Side-chain changes in a minibinder against a bacterial exonuclease V subunit

The target is a subunit of bacterial exonuclease V.

Target sequence: MLNTLVEEEDAERLFRRFRAAGELPYGAFGEICWDAQRQEMQQLASRVIACRKPSQSLEVDLLCNGVQLTGWLPQVQEDGLLRWRPSLISVAQGVQLWLEHLVYCASGGSGESRLFLRKEGEWRFPPLDKAQAIALPGATD

Starting binder sequence: GPKLIPILSDYDEFIKKFKYFKKKIKKHKIDAKLDIKKENGKYYLTITLKKDDITPAEFFKLLLQN

The predicted pose of the binder on its target:
């Protein structure tokens, strides 16, 4: 639901799909639950959209303690990583963004990474210099 | 050193997270600075890790332990 609202899909179409799948209570209570959930997701989507900029994939080609890390980091904006999840803030989600942020900074990124969550929760990681980002923990045994 | 900033808008939930981080930092003897700021109805906890003590990934690893 949240990703659909960020991509501007019709909320009424979503309500019909959820109801047909049996994911909502029947009757007026089901409509009240859907409206409350939709409102919260719309508020979260607004926070994300306010920070959204053109993004691209960033090629990753790093040498960390003799180990070559290669691949692509998706949805990289000029001012950092922008992520969102339809859940309450947690340490585990902070870890997930942090790992991406380390790769971003090690690959030359200079922006601030942000994870938007329910109830105005947010993780924010200021930029690291490349030397700090390359010193990845657990890269050596 | 490296900074990690969880942000919440609810005071009671923020204080709960603040006490959680403070307790974990003390338990694991982590050399970290905690700064609190309120701005535009949001509460910011800035966790600053000391340069020569612990990396952010090591910090998160300790937080995920029981």
């Amino acid at each position: 639901m949240l990703n659909t609202l960020v991509e501007e899909e019709d909320a009424e179409r979503l309500f019909r799909r959820f109801r047909a799948a049996g994911e909502l209570p029947y009757g007026a209570f089901g409509e009240i639950c859907w409206d409350a959930q939709r409102q919260e997701m719309q508020q979260l989507a607004s926070r994300v959209i306010a920070c959204r900029k053109p993004s691209q994939s960033l090629e990753v080609d790093l040498l960390c303690n003799g180990v070559q890390l290669t691949g692509w980091l998706p949805q990289v904006q000029e001012d950092g990583l922008l992520r969102w999840r339809p859940s309450l803030i947690s340490v585990a989600q902070g870890v997930q963004l942090w790992l991406e942020h380390l790769v971003y900074c090690a690959s030359g990124g200079s922006g601030e990474s942000r994870l938007f969550l329910r109830k105005e929760g947010e993780w924010r990681f200021p930029p690291l210099d490349k030397a700090q980002a390359i010193a990845l923990p657990g890269a050596t045994d | 050193g490296p900074k990690l900033i969880p942000i919440l808008s609810d005071y009671d939930e923020f204080i709960k997270k603040f006490k959680y981080f403070k307790k974990k930092i003390k338990k694991h003897k982590i050399d970290a600075k905690l700064d609190i700021k309120k701005e535009n109805g949001k509460y910011y906890l800035t966790i600053t890790l000391k340069k020569d003590d612990i990396t952010p990934a090591e910090f998160f690893k300790l937080l995920l332990q029981n």

All structures and binding effects described here are computed, and none has been measured.

The first mutant changes the starting binder by p.Leu4Phe and p.Ile7Val, and as a result predicted affinity increases. Both positions lie in the binder's first strand. Leu4 rests against the target's Phe125, whereas Phe4 also reaches Trp98 and Trp123, a plausible fit of a broad ring among aromatic neighbours. Val7 preserves the backbone hydrogen bond to target Glu122 and the packing against Glu122 and Arg124. Elsewhere, binder Phe60 gives up target Gly94, Trp123 and Phe125, while binder Thr55 meets target Pro137. The contacts point to Phe4, although neither change is tested alone. Both are kept, and this mutant becomes the reference, the best design so far.

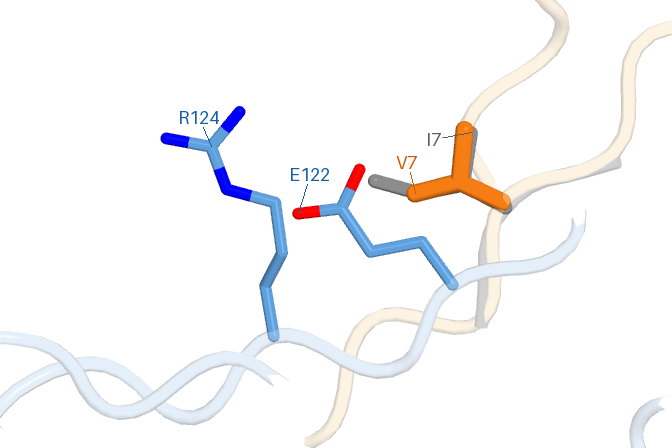
The p.Ile7Val change beside target Glu122 and Arg124, with the old side chain gray, the new one orange and target residues blue. Here and below, any dashes link polar atoms that lie close in one sampled model; the text counts only contacts that most of the models share.

The binder bearing p.Ile5Lys and p.Tyr20Met is predicted to engage the target far less tightly than the reference does. In the first strand, Ile5 forms a backbone hydrogen bond with target Arg124 and lies against both Arg124 and Pro126. Tyr20, in the binder's first helix, contacts target Val91. The mutant cannot be placed reliably on the target, so its contacts are unknown. Lysine would bring a positive charge close to an arginine, but losing the tyrosine ring could matter too.

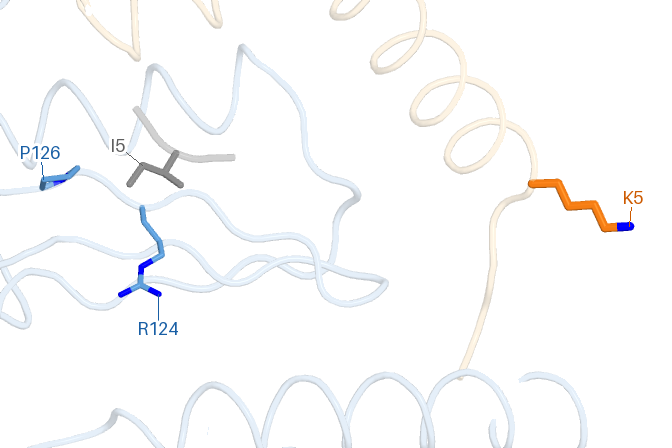
The p.Ile5Lys change laid onto the reference pose, with target Arg124 and Pro126.

Were the binder to take on p.Phe4Met and p.Leu63Arg, the expected result would be a large loss of binding. Met4 still meets target Trp98 and Phe125 but lets go of Trp123. In the binder's second helix, Leu63 sits against target Val91, whereas Arg63 finds no lasting partner. The binder also shifts, separating its Pro56 from target Leu136 and its Phe60 from target Trp98. Removing a ring and adding a charge probably both disturb this nonpolar surface.

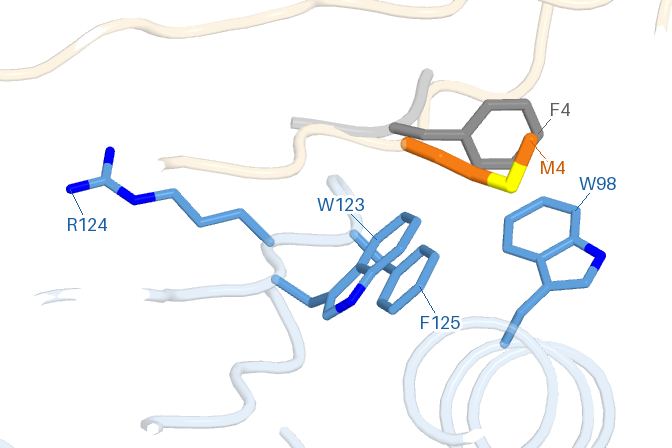
The p.Phe4Met change with target Trp98, Trp123, Arg124 and Phe125.

The mutant with p.Leu63Gln and p.Leu64Ile looks like a long step backward in predicted binding. Both of these second-helix leucines contact target Val91, and Leu64 also reaches target Ala92. Neither replacement stays in touch with the target. Glutamine is polar, and isoleucine branches closer to the backbone than leucine does, so this patch may depend on shape as well as hydrophobicity.

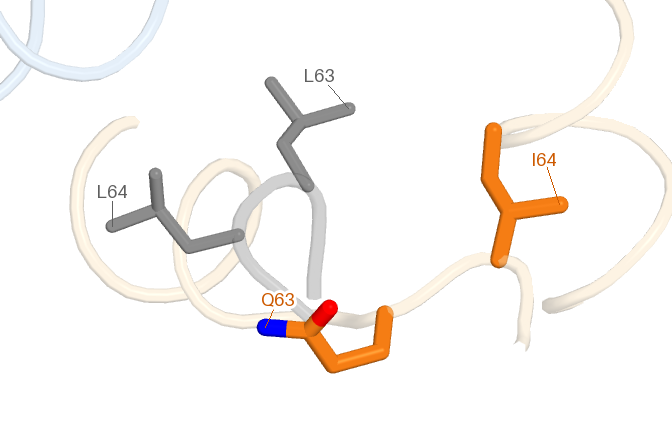
The p.Leu63Gln and p.Leu64Ile changes, with the old binder laid onto the new pose and no target residue near enough to draw.

The short version for p.Ala57Lys with p.Phe60Tyr is that computed binding is much worse. In the second helix, Ala57 only grazes target Gly138, and Lys57 makes no stable contact. Binder Phe60 nestles against target Val95 and Trp98, but Tyr60 holds neither, and the binder's Leu63 and Phe59 take up those respective contacts. Tyrosine's hydroxyl may be hard to accommodate in nonpolar surroundings, though its effect cannot be separated from the lysine's.

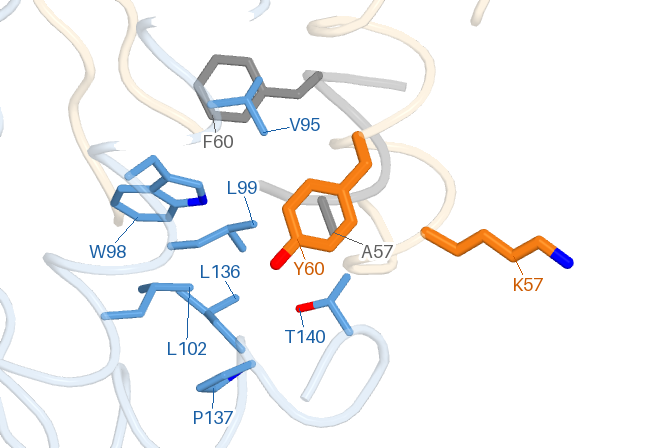
The p.Phe60Tyr and p.Ala57Lys changes amid target residues including Val95, Trp98, Leu136 and Pro137.

With p.Pro6Ile and p.Thr55Ser, predicted affinity holds roughly steady. In the first strand, Ile6 leans on target Trp123 as the proline does. In a binder loop, Ser55 lacks threonine's methyl group and loses the contact with target Pro137. Some other packing also lapses, including that of binder Leu8 with target Ile89. These contacts appear dispensable here, unless the isoleucine compensates for them. Neither change is kept.

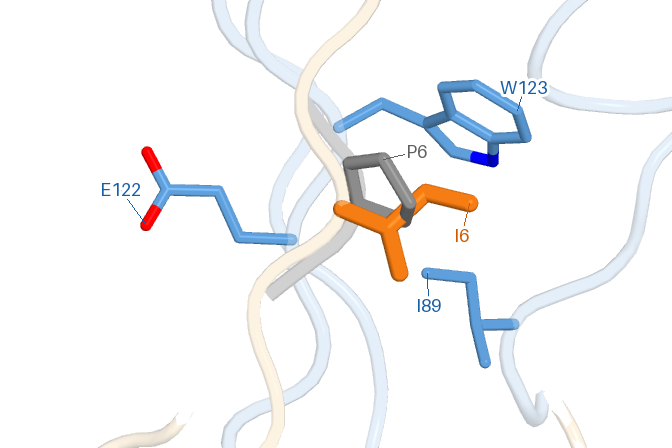
The p.Pro6Ile change with target Ile89, Glu122 and Trp123.

The binder bearing p.Lys42Arg and p.Ala57Glu is modelled to engage the target more tightly than the reference does. Lys42, in the third strand, lies near the like charge of target Arg47. Arg42 remains near it and also approaches target Arg114, but it gains a salt bridge with target Glu122 and a hydrogen bond to the backbone of target Glu120. Arginine's broad guanidinium group can serve several partners at once, which may outweigh the repulsion. Binder Glu57 merely brushes target Pro137 and Gly138, although it could still contribute. Both changes carry forward into the new reference.

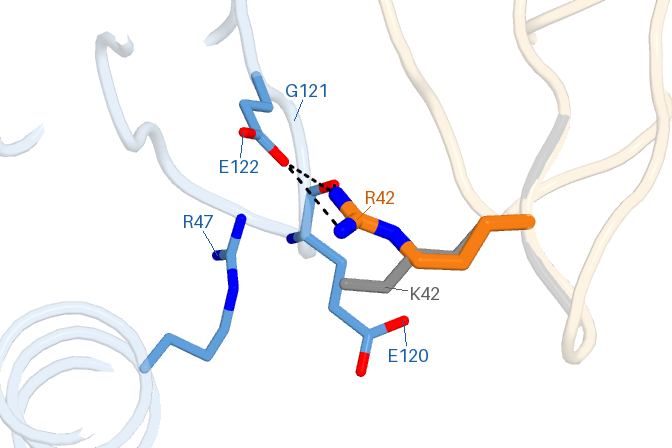
The p.Lys42Arg change with target Arg47, Glu120, Gly121 and Glu122.

Were the binder to adopt p.Ser9Ala and p.Thr55Ser, predicted binding would be essentially unchanged. Ser9, in the loop after the first strand, hydrogen-bonds to target Glu120. Ala9 stays against that residue but has no hydroxyl to offer, and binder Ser55 again loses target Pro137. A hydrogen bond often adds little when water can replace it, which may be the case here. The reference stays as it is.

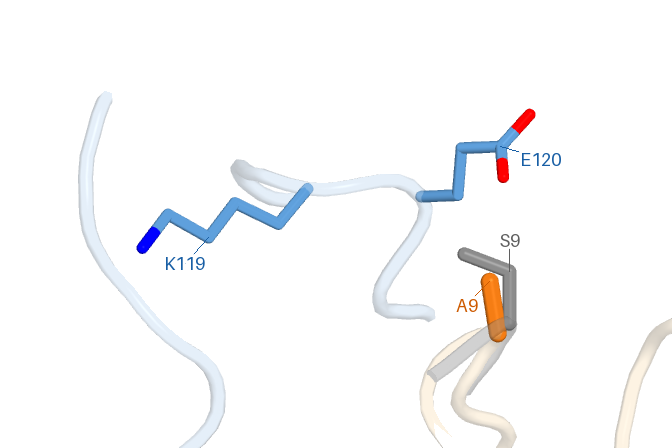
The p.Ser9Ala change with target Lys119 and Glu120.

Frankly, the mutant with p.Phe4Val and p.Leu64Val looks like a major setback in the predictions. Val4 retains target Trp123 and Phe125 but falls short of Trp98. Val64 loses target Ala92 and only skims Val91. Binder Arg42 also loses its hydrogen bond to target Glu120. Both replacements are hydrophobic but smaller, suggesting that reach matters at one or both sites.

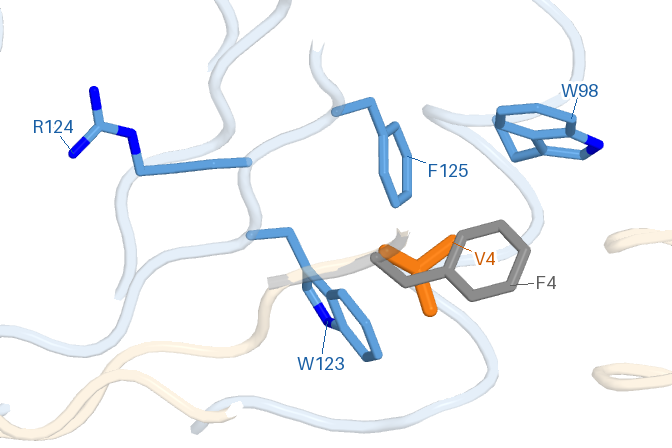
The p.Phe4Val change with target Trp98, Trp123, Arg124 and Phe125.

For p.Lys51Tyr with p.Phe60Ile, the prediction in brief is far weaker binding. The binder's loop residue Lys51 hardly meets target Gln132, whereas Tyr51 hydrogen-bonds to its backbone and lies against both Gln132 and Leu136. Ile60 keeps the phenylalanine's target partners, Val95 and Trp98. These local contacts do not explain the result. Farther away, binder Val7 loses target Arg124 and binder Arg42 loses its bond to target Glu120, but the cause remains uncertain.

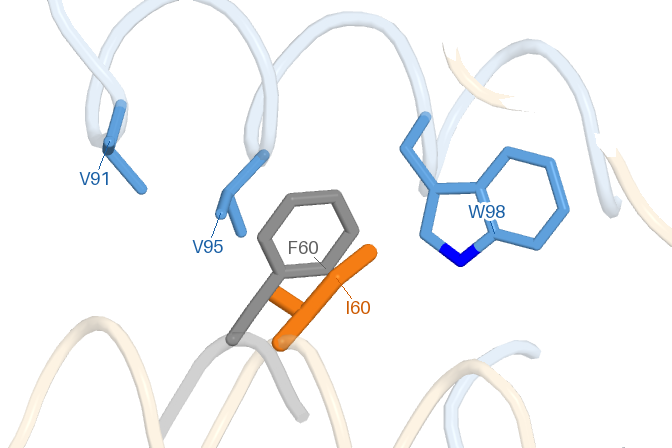
The p.Phe60Ile change with target Val91, Val95 and Trp98.

After p.Val7Ile and p.Phe21Met, computed affinity stays about level. Ile7 restores the starting residue and makes the same contacts with target Glu122 and Arg124 as valine. In the first helix, Phe21 touches target Val91 and Trp123, while Met21 has no persistent contact, so that ring seems to play a secondary part. The tolerance at position 7 also hints, without proving it, that Phe4 drives the gain in the first mutant. Neither change is adopted.

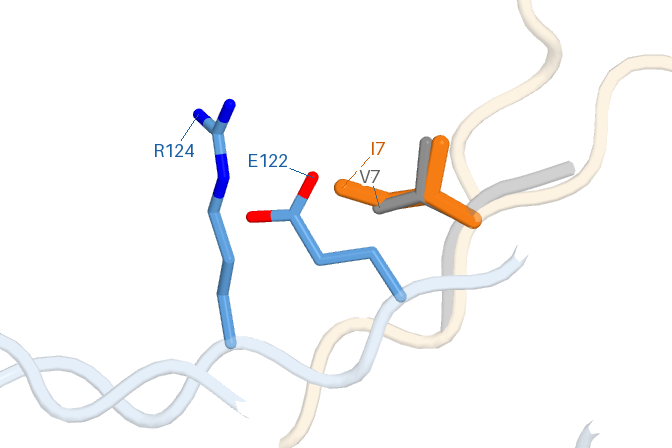
The p.Val7Ile change with target Glu122 and Arg124.

A binder carrying p.Pro56Phe and p.Phe60Met is expected to hold the target much less tightly than the reference does. At the start of the second helix, Phe56 keeps the proline's contact with target Trp98 but trades Leu136 for Phe125. Met60 keeps target Val95 but exchanges Trp98 for Val91 and Trp123, both of which binder Phe21 loses. Moving a ring one helical turn earlier apparently fails to reproduce the original fit, though either change could be responsible.

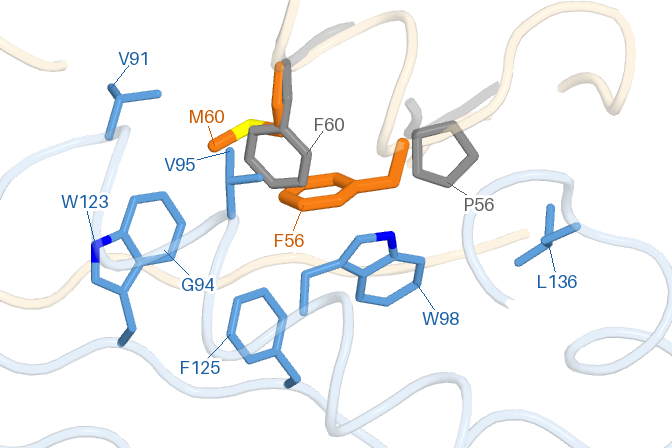
The p.Pro56Phe and p.Phe60Met changes amid target residues including Val91, Val95, Trp98, Trp123, Phe125 and Leu136.

Should the binder take on p.Phe4Arg and p.Tyr20Arg, the modelled result would be a severe loss of binding. In the reference, Phe4 sits among target Trp98, Trp123 and Phe125, and Tyr20 rests on target Val91. No trustworthy bound arrangement emerges for the mutant. A likely reason is the cost of stripping water from charged groups to press them against a nonpolar surface.

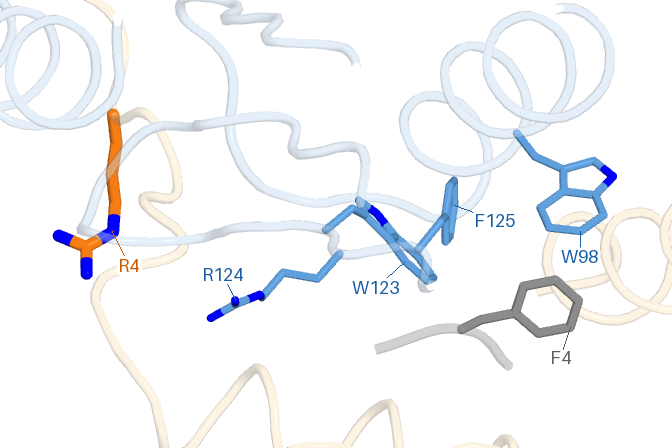
The p.Phe4Arg change laid onto the reference pose, with target Trp98, Trp123, Arg124 and Phe125.

The mutant with p.Ile5Ala and p.Pro56Phe looks like a large step backward in computed binding. Its placement is too uncertain to show what becomes of Ile5's contacts with target Arg124 and Pro126, or Pro56's with target Trp98 and Leu136. Alanine can still form backbone hydrogen bonds, but it offers less surface and favors a strand less than isoleucine does. Since Phe56 also appears in an earlier poor mutant, alanine cannot take all the blame.

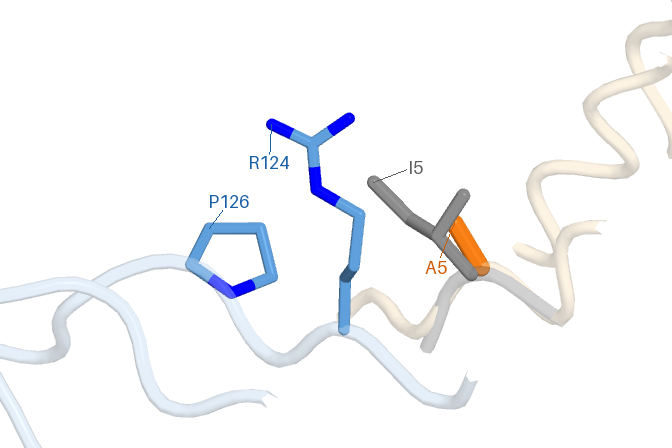
The p.Ile5Ala change with target Arg124 and Pro126.

In short, p.Phe4Met with p.Ile5Val gives worse predicted binding. Val5 preserves the backbone bond to target Arg124 and the packing against Arg124 and Pro126. Met4 keeps only target Phe125, losing Trp98 and Trp123. The loss is milder than in the mutants with lysine or alanine at position 5, perhaps because valine shares isoleucine's branched, strand-favoring shape. The missing ring at position 4 is the more evident suspect.

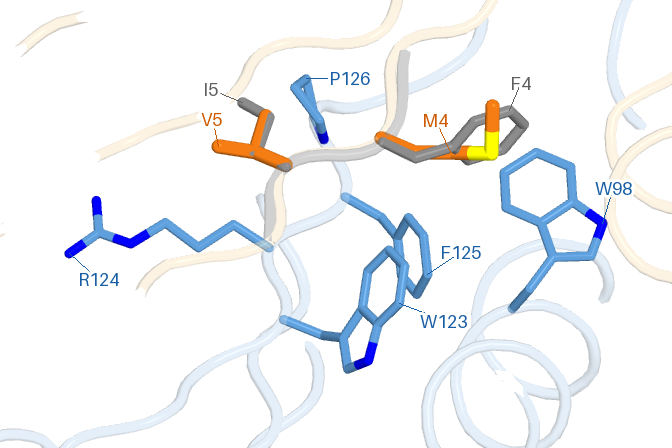
The p.Ile5Val and p.Phe4Met changes with target Trp98, Trp123, Arg124, Phe125 and Pro126.

As a result of p.Ile5Ala and p.Leu63Thr, predicted affinity falls steeply. Alanine trims the side chain that lies on target Arg124 and Pro126, while threonine puts a shorter, more polar group where leucine meets target Val91. Again no dependable complex is obtained, so the new contacts cannot be read. Weakening the strand and the second helix together may leave too little to anchor the binder.

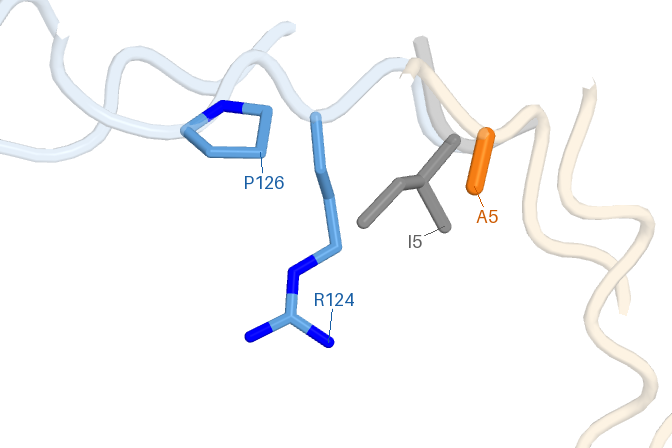
The p.Ile5Ala change beside target Arg124 and Pro126.

The best design overall carries p.Leu4Phe, p.Ile7Val, p.Lys42Arg and p.Ala57Glu. It is predicted to bind far better than the starting binder, and its interface is modelled with confidence.

Final binder sequence: GPKFIPVLSDYDEFIKKFKYFKKKIKKHKIDAKLDIKKENGRYYLTITLKKDDITPEEFFKLLLQN

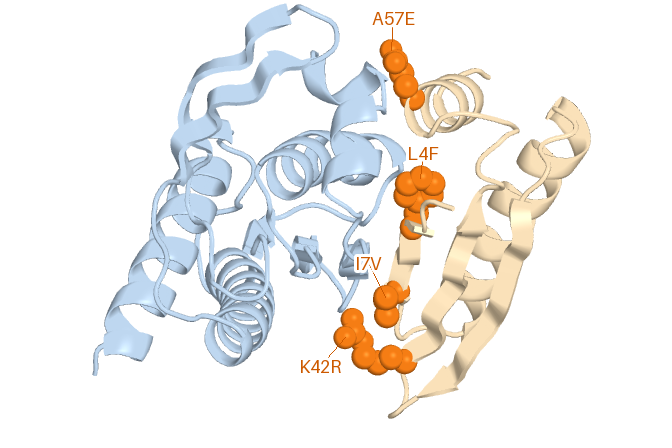
The whole final complex, with the target pale blue, the binder pale orange and the side chains that differ from the start as orange spheres.

Because the changes come in pairs, preferences at single positions are inferences. The predictions favor a binder whose first strand pairs with the target backbone at Glu122 and Arg124, with phenylalanine at position 4 against target Trp98, Trp123 and Phe125. They favor a branched hydrophobic residue such as isoleucine at position 5, and accept valine or isoleucine at 7. In the second helix, they favor Pro56 and Phe60 around target Trp98, and leucines at 63 and 64 over target Val91. Binder Arg42, reaching target Glu120 and Glu122, is favored together with Glu57.

Binder positions 6, 9, 21 and 55 appear to tolerate the replacements tried. The predictions argue against charged or polar groups at positions 4, 5, 60 and 63, against substantially shortening the side chains at 4, 5 and 64, and against assuming that any hydrophobic residue can stand in for another at 4, 56, 60 or 64.